Side-chain replacements in a minibinder against an Acinetobacter DUF551 protein

The target was a DUF551 domain-containing protein from Acinetobacter.

Target sequence: MSEWISVKDQLPDDGEKVLVFILDTIACAEKDKVFGFIDVLTGEALRSDLITHWRPQVEPPKPKNLIDSFIADGGFDKAINEVK

Starting binder sequence: NLKLEMKKAKKLIKRIEKMYKKMSKDDKKSFDRLKKMFKQLEKAYKNVEKKVKKYGHNHSKMKELAKKLEKVAALLLMIWQQMRQMLLWNWLNQ

This is the structural model for those sequences.
Amino acid sequence: MSEWISVKDQLPDDGEKVLVFILDTIACAEKDKVFGFIDVLTGEALRSDLITHWRPQVEPPKPKNLIDSFIADGGFDKAINEVK
Amino acid sequence: NLKLEMKKAKKLIKRIEKMYKKMSKDDKKSFDRLKKMFKQLEKAYKNVEKKVKKYGHNHSKMKELAKKLEKVAALLLMIWQQMRQMLLWNWLNQ
């Protein structure tokens, strides 16, 4: 298993997909040569002064698709009508 | 702030749209459904917001509207989580 790497010791290569430890939480990021670590979800640069560690990204199992069953059951239509 | 969370979901949609052509047929279908659900939810949110402004001093109406806002937030969270999973999965597989 890969361990968390301190940014003081080593930075990932540019273009590398990583997890970063930032403000005691984890974010998915891509290393960029100009902007440092780019948050995958927002596309914005993370504040490099708040990142303490990183590690190589791990490949997760394929996520479940819960939306198709919710739509098929009429669950969303029922829920949205209750807020109209 | 639910208005801010709606804005975050819009940004997430735009990021997934950049990957749309490379997505699987099943993921494209799921994304199209999520986008439609979000548009319906956004419209419903705007209607509730309008009623809050109109009925702001009516305690009974405000209690009803607060319940509706809770349901909007729950639906948004569900849609947002699915879109987040879709973005990350497709990002990892580029």
């Amino acid at each position: 298993m890969s361990e968390w790497i301190s940014v003081k010791d080593q930075l990932p290569d540019d273009g590398e997909k990583v997890l970063v430890f930032i403000l005691d939480t984890i974010a998915c990021a891509e290393k960029d040569k100009v902007f440092g670590f780019i948050d995958v979800l927002t596309g914005e640069a993370l504040r490099s002064d708040l990142i303490t560690h990183w590690r190589p990204q791990v490949e997760p199992p394929k996520p479940k698709n819960l939306i198709d069953s919710f739509i098929a059951d009429g669950g969303f239509d029922k829920a949205i009508n209750e807020v109209k | 702030n639910l208005k801010l969370e709606m804005k975050k979901a819009k940004k997430l949609i735009k990021r997934i749209e950049k990957m749309y052509k490379k997505m699987s047929k099943d993921d494209k279908k799921s994304f199209d459904r999520l986008k439609k659900m979000f548009k319906q939810l956004e419209k419903a949110y705007k209607n509730v917001e309008k009623k809050v402004k109109k009925y702001g001093h009516n305690h009974s109406k405000m209690k009803e509207l607060a319940k509706k806002l809770e349901k909007v937030a729950a639906l948004l969270l569900m849609i947002w989580q699915q879109m987040r999973q879709m973005l990350l999965w497709n990002w990892l597989n580029q």

All structures and binding outcomes here were predicted by computer, not measured.

1. Ser30→Gln + Ala74→Glu + Leu76→Phe + Asn90→Leu in the binder left computed binding about level, and the starting design remained the incumbent. In helix 2, Gln30 rested against target Asn65, to which serine had hydrogen-bonded. The other three positions had no steady contact with the target before or after. Binder Lys71 lost its salt bridge to target Glu82, which suggested that this pairing was dispensable.

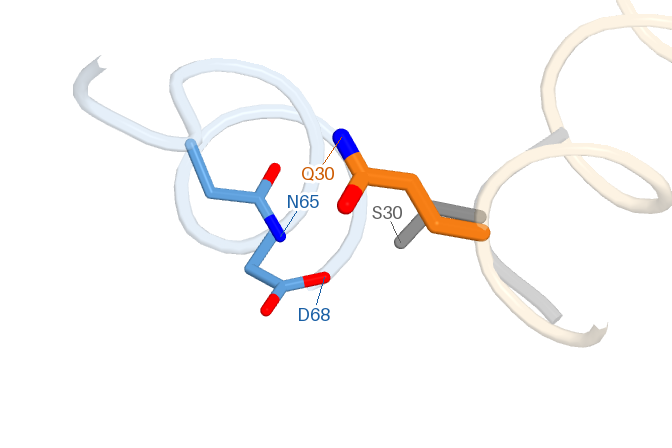
Ser30→Gln beside target Asn65 and Asp68, with the old side chain gray, the new one orange and target residues blue. Here and below, any dashes link polar atoms that lie close in one sampled model; the description keeps to bonds found in a majority of the models.

2. With Leu12→Met + Lys68→Ile + Arg84→Asn + Leu88→Asn, computed binding went down. In helix 3, Leu88 had covered target Cys28, Val40 and Leu41, while Lys68 had hydrogen-bonded to the backbone of target Lys84. The variant could not be placed reliably, but a polar asparagine facing that nonpolar patch was one plausible cost.

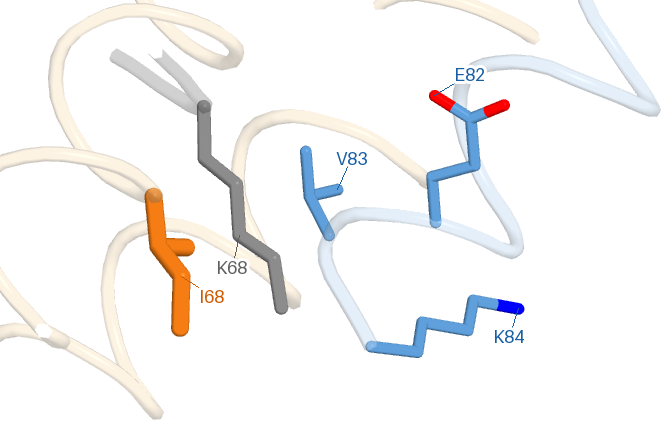
Lys68→Ile near target Glu82, Val83 and Lys84.

3. Leu34→Trp + Gln40→Trp + Leu41→Trp + Trp91→Phe lowered computed binding. The three helix 2 residues had met target Ile67, Phe76 and Ile80, respectively, where tryptophans may have been too bulky. Phenylalanine also lacked the ring NH available to Trp91 for its hydrogen bond with target Glu30. No dependable structure emerged to test either explanation.

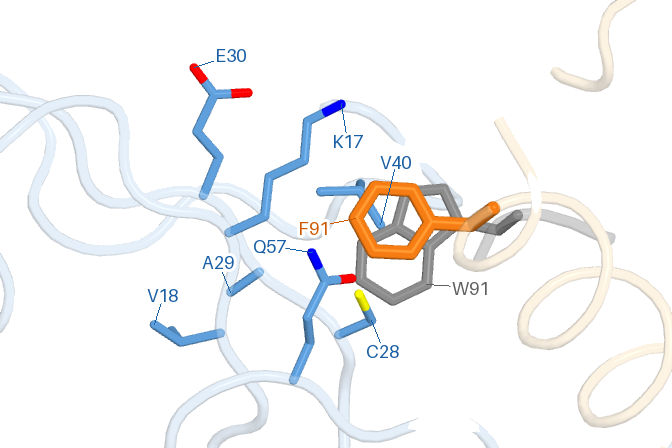
Trp91→Phe among target Lys17, Cys28, Glu30, Val40 and Gln57.

4. After Arg33→Pro + Lys68→Ala + Leu75→Val + Leu92→Asn, computed binding fell, and the new contacts were uncertain. Binder Leu75 had nestled among target Phe70, Phe76, Ala79 and Ile80. The shorter valine may have underfilled this hydrophobic site, and proline could have disturbed helix 2.

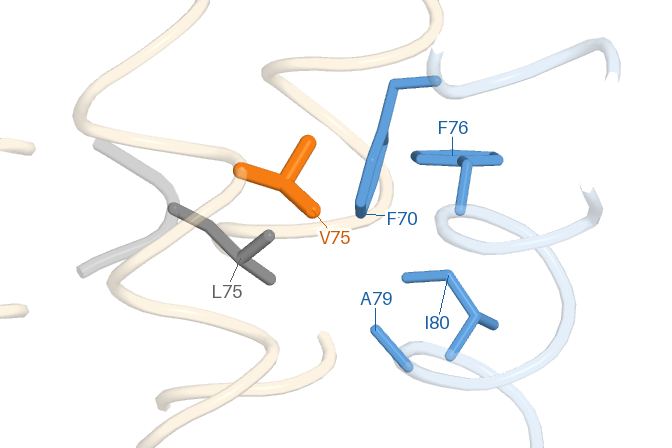
Leu75→Val facing target Phe70, Phe76, Ala79 and Ile80.

5. Leu41→Met + Ile79→Val made little difference to computed binding, and the incumbent stayed. Binder position 41 shifted from target Ile80 to Phe76, while position 79 traded a glancing contact with target Phe76 for one with Ile67. The surface apparently tolerated modest exchanges among nonpolar side chains.

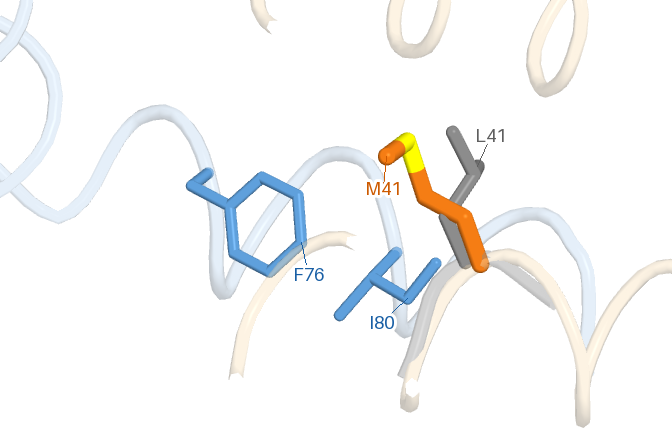
Leu41→Met beside target Phe76 and Ile80.

6. Lys51→Asn + Ile79→His sent computed binding down. The original residues had only grazed target Lys84 and Phe76, respectively, and the variant's placement was unclear, so contacts explained little. Since valine had been tolerated at position 79, histidine may have been too polar there.

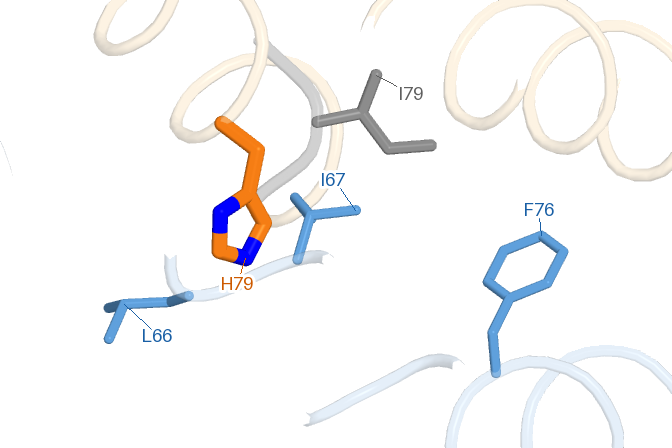
Ile79→His, overlaid on the incumbent's pose, near target Leu66, Ile67 and Phe76.

7. On making Lys51→Glu + Val52→Ala + Arg84→Met + Leu87→Lys, computed binding dropped. Binder Arg84 and Leu87 had both leaned on target Leu41, a loop residue. A charge at position 87 may have suited that leucine poorly, although no trustworthy complex was available to show it.

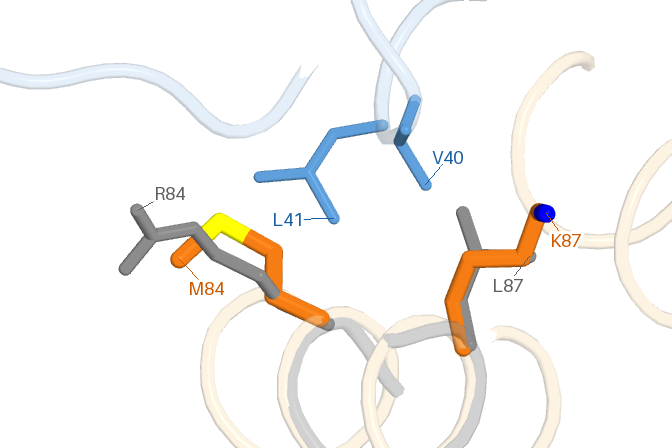
Leu87→Lys + Arg84→Met beside target Val40 and Leu41.

8. Arg15→Val + Gln40→Trp + Leu75→Ser + Leu88→Val drove computed binding far down and left the binding geometry unresolved. From helix 1, Arg15 had hydrogen-bonded to the backbone of target Val40 and Leu41, which a valine side chain could not do. Shortening binder Leu75 and Leu88 probably also weakened two separate hydrophobic patches at once.

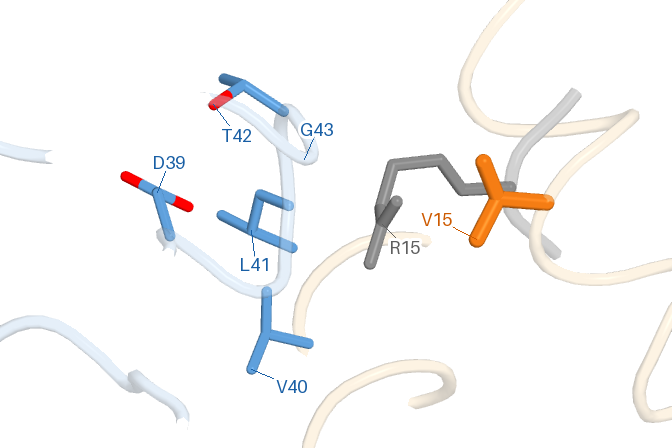
Arg15→Val along the target stretch from Asp39 to Gly43.

9. Under Met37→Leu + Leu75→Val + Trp89→Phe + Leu92→Glu, computed binding declined. Met37 had touched target Ile67, Ile71 and Phe76, Trp89 had lain along target Pro60 to Pro63, and Leu92 had met target Gln57 and Pro60. The new arrangement was uncertain, but reduced nonpolar coverage was a reasonable explanation.

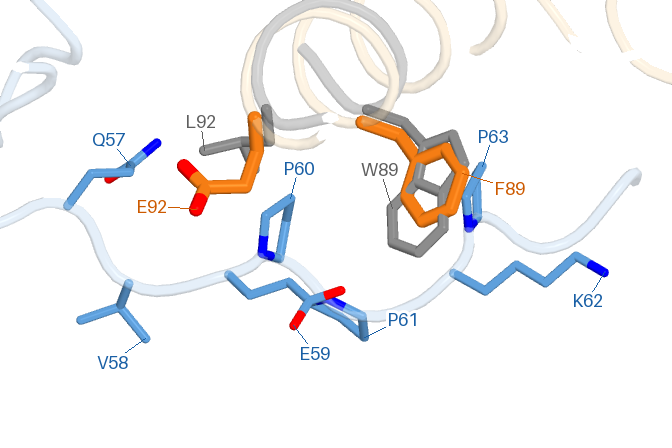
Trp89→Phe + Leu92→Glu along target Gln57 to Pro63.

10. Arg15→Glu + Leu34→His + Leu41→Phe + Val48→Pro brought computed binding steeply down, with no reliable placement. Glutamate could not donate the hydrogen bonds that Arg15 had offered the target backbone, and histidine was a more polar partner for target Ile67 than Leu34 had been. Proline within helix 2 may have compounded the damage.

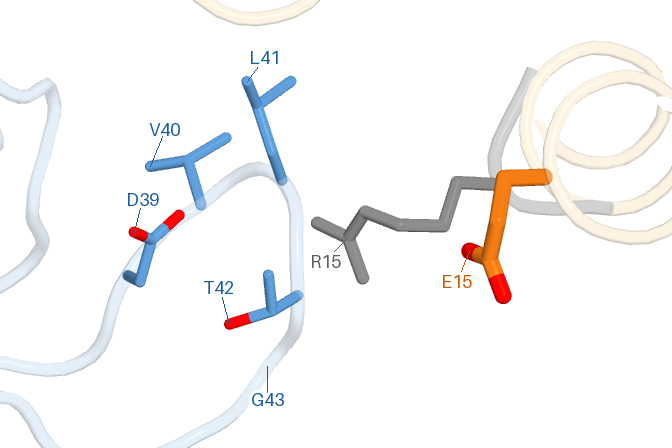
Arg15→Glu near target Asp39, Val40, Leu41 and Thr42.

11. With Lys11→Arg + Lys71→Ile + Leu92→Ala + Gln94→Asn, computed binding went sharply up, and this variant became the incumbent. Arg11 kept the salt bridge to target Glu44 and also reached Thr42. Ile71 gave up the salt bridge to target Glu82 but lay against Ala79 as well as Val83, a nonpolar match for that helix face. Ala92 and Asn94 formed backbone hydrogen bonds to target Gln57 and Lys17, respectively, perhaps because the small alanine let the binder's end settle closer. No single replacement could be credited.

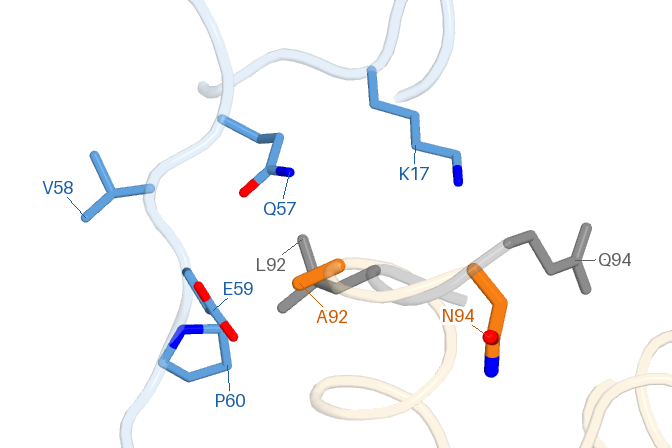
Leu92→Ala + Gln94→Asn near target Lys17, Gln57 and Pro60.

12. Ser30→Leu + Arg33→Thr + Lys36→Ser + Trp89→Tyr raised computed binding, and all four were carried forward. Leu30 lay against target Asn65 and Ile67, where serine had by then only brushed Asn65. Tyr89 spanned target Pro60, Pro61, Lys62 and Pro63, whereas the incumbent's tryptophan had reached just Lys62 and Pro63. Aromatic rings generally pair well with prolines, and these gains may have outweighed the loss of Arg33's salt bridge to target Asp68. Position 36 stayed out of contact.

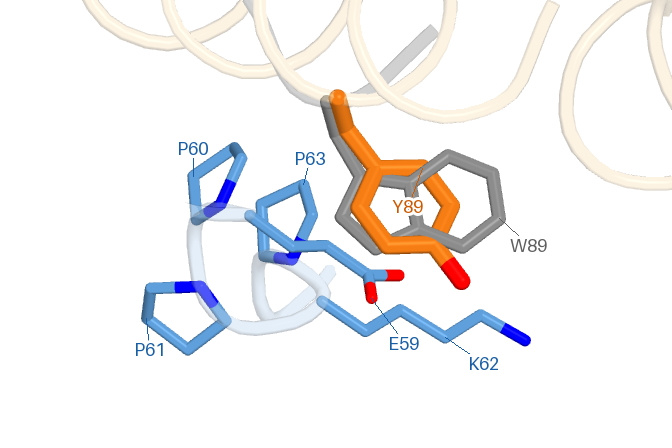
Trp89→Tyr along target Glu59 to Pro63.

13. Following Arg15→Glu + Lys68→Asp + Gln82→Lys + Ala92→Glu, computed binding plunged. Arg15, Lys68 and Gln82 had hydrogen-bonded to the target backbone at Val40, Lys84 and Lys64, respectively. The new contacts could not be established, but the acidic replacements removed donors at positions 15 and 68 and may have been repelled by an already acidic target.

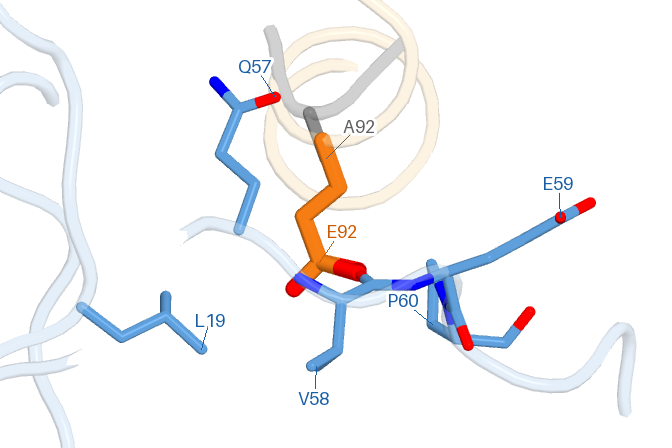
Ala92→Glu near target Leu19, Gln57, Glu59 and Pro60.

14. Met86→Asp + Leu87→Thr cut computed binding heavily and gave no credible complex. Leu87 had covered target Val40 and Leu41, which the smaller, more polar threonine would probably do less well. Met86 had made no lasting target contact, but aspartate there could have destabilized helix 3, since it favors helices much less than methionine does.

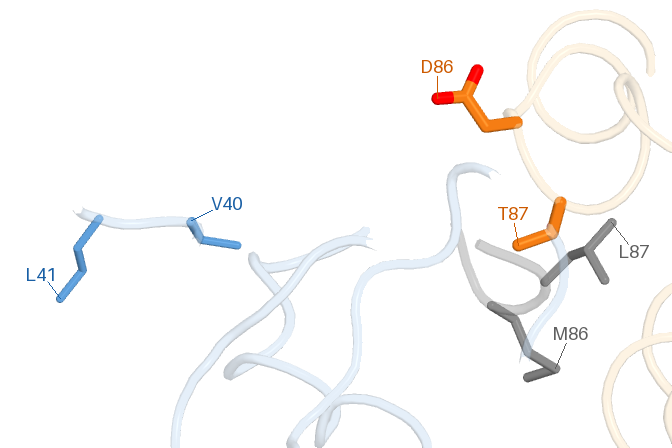
Leu87→Thr + Met86→Asp with target Val40 and Leu41.

15. Leu34→Lys + Leu87→Tyr moved computed binding down. Lys34 retained contact with target Ile67 and added a salt bridge to Asp68, while Tyr87 held target Val40 but lost Leu41. Binder Arg15 let go of target Val40 and Thr42 as binder Lys22 took up backbone hydrogen bonds to that loop. The added polar contacts apparently did not repay the disruption.

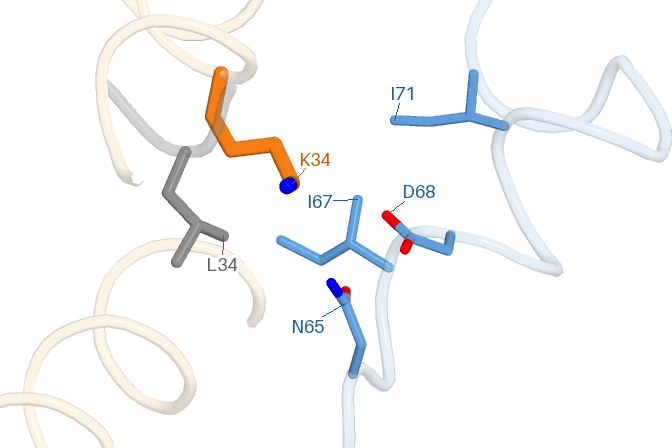
Leu34→Lys among target Asn65, Ile67, Asp68 and Ile71.

16. After Leu41→Ile + Ala44→Leu, computed binding went up, and the pair entered the incumbent. Ile41 met target Phe76 instead of Ile80, while Leu44 reached both Ile80 and Val83 of the target, where alanine had met only Val83. Together they seemed to cover this hydrophobic surface more fully. A similar shift at position 41 had brought no gain in step 5, which pointed toward Leu44 without isolating it.

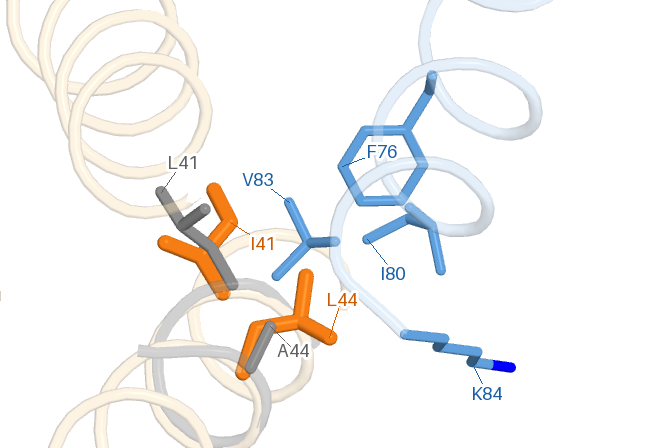
Ala44→Leu + Leu41→Ile facing target Phe76, Ile80, Val83 and Lys84.

17. Ile16→Thr + Lys67→Arg left computed binding essentially unchanged, and neither was kept. Position 16 had no persistent target contact in either form. Arg67 gained a salt bridge to target Glu82, possibly worth little because water competes for exposed charges.

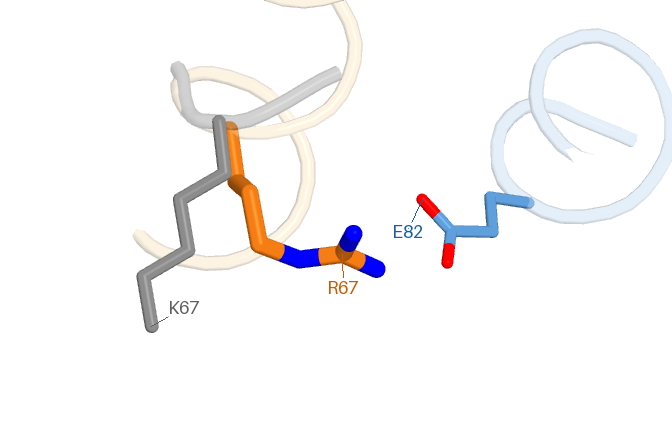
Lys67→Arg beside target Glu82.

18. With Leu12→Phe + Leu34→Tyr + Ile41→Val + Tyr89→Asp, computed binding fell a long way. Aspartate removed the ring that had lain along target Pro60 to Pro63, a likely cost. Contacts with target Ile67 and Phe76 may also have suffered at binder positions 34 and 41, but the modelled complex was too uncertain to tell.

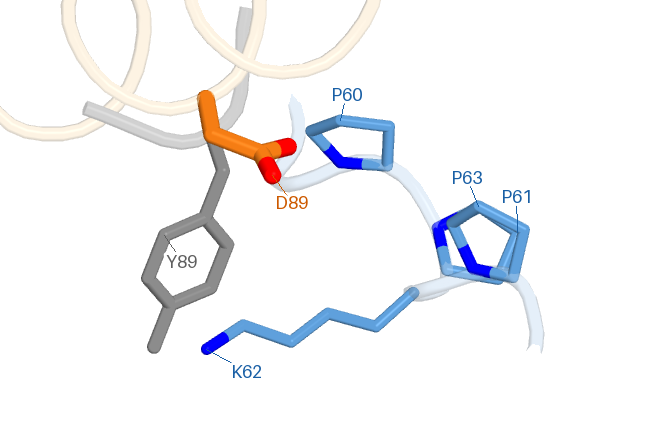
Tyr89→Asp beside target Pro60, Pro61, Lys62 and Pro63.

19. Leu75→Ala + Leu88→Met + Tyr89→Phe + Trp91→Glu took computed binding sharply down, leaving no dependable structure. All four sites had engaged the target from helix 3. Alanine probably left a gap beside target Phe70 and Phe76, and glutamate was unlikely to reproduce Trp91's broad contact with target Lys17, Cys28, Glu30, Val40 and Gln57.

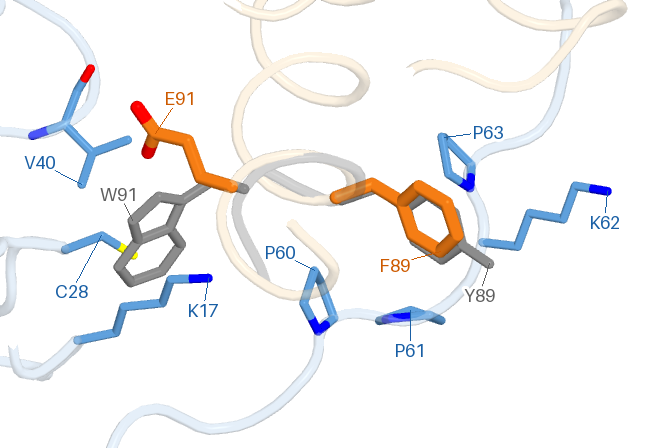
Trp91→Glu + Tyr89→Phe, overlaid on the incumbent's pose, near target Lys17, Cys28, Val40 and Pro60 to Pro63.

The best design was the incumbent from step 16, which combined the replacements of steps 11, 12 and 16. Its computed binding stood far above that of the start, and its interface was predicted with confidence.

Final binder sequence: NLKLEMKKAKRLIKRIEKMYKKMSKDDKKLFDTLKSMFKQIEKLYKNVEKKVKKYGHNHSKMKELAKKLEIVAALLLMIWQQMRQMLLYNWANN

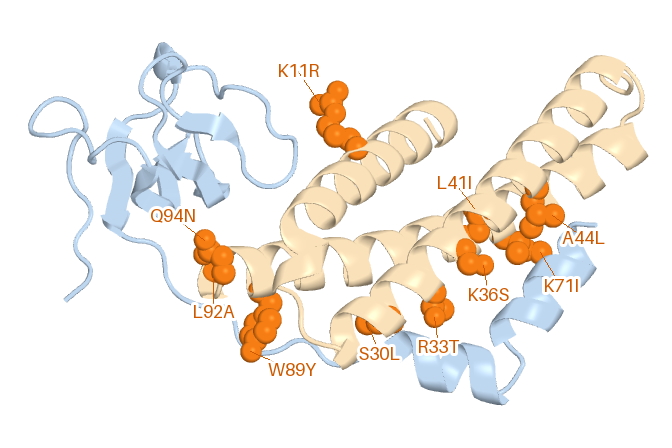
The whole final complex, with the target pale blue, the binder pale orange and side chains that differ from the start as orange spheres.

The predictions favored nonpolar coverage of the target's helical surface at Ile67, Phe70, Phe76, Ala79, Ile80 and Val83. The binder supplied it through leucines at 30, 34, 44 and 75, isoleucines at 41 and 71, Val72, and methionines at 37 and 78. Against the target's strands and loops, they favored binder leucines at 87 and 88, tyrosine at 89 along the prolines, tryptophan at 91 and a small alanine at 92. Binder Arg15, Lys68 and Gln82 provided hydrogen bonds to the target backbone, and Arg11 paired with target Glu44.

The predictions disfavored shrinking binder Leu75, placing polar residues at 79, 87 or 88, acids at 15, 89, 91 or 92, and prolines or several tryptophans in helix 2, although each was tested only alongside other replacements. Salt bridges to target Asp68 and Glu82 appeared to matter less to computed binding than well-fitted hydrophobic contact.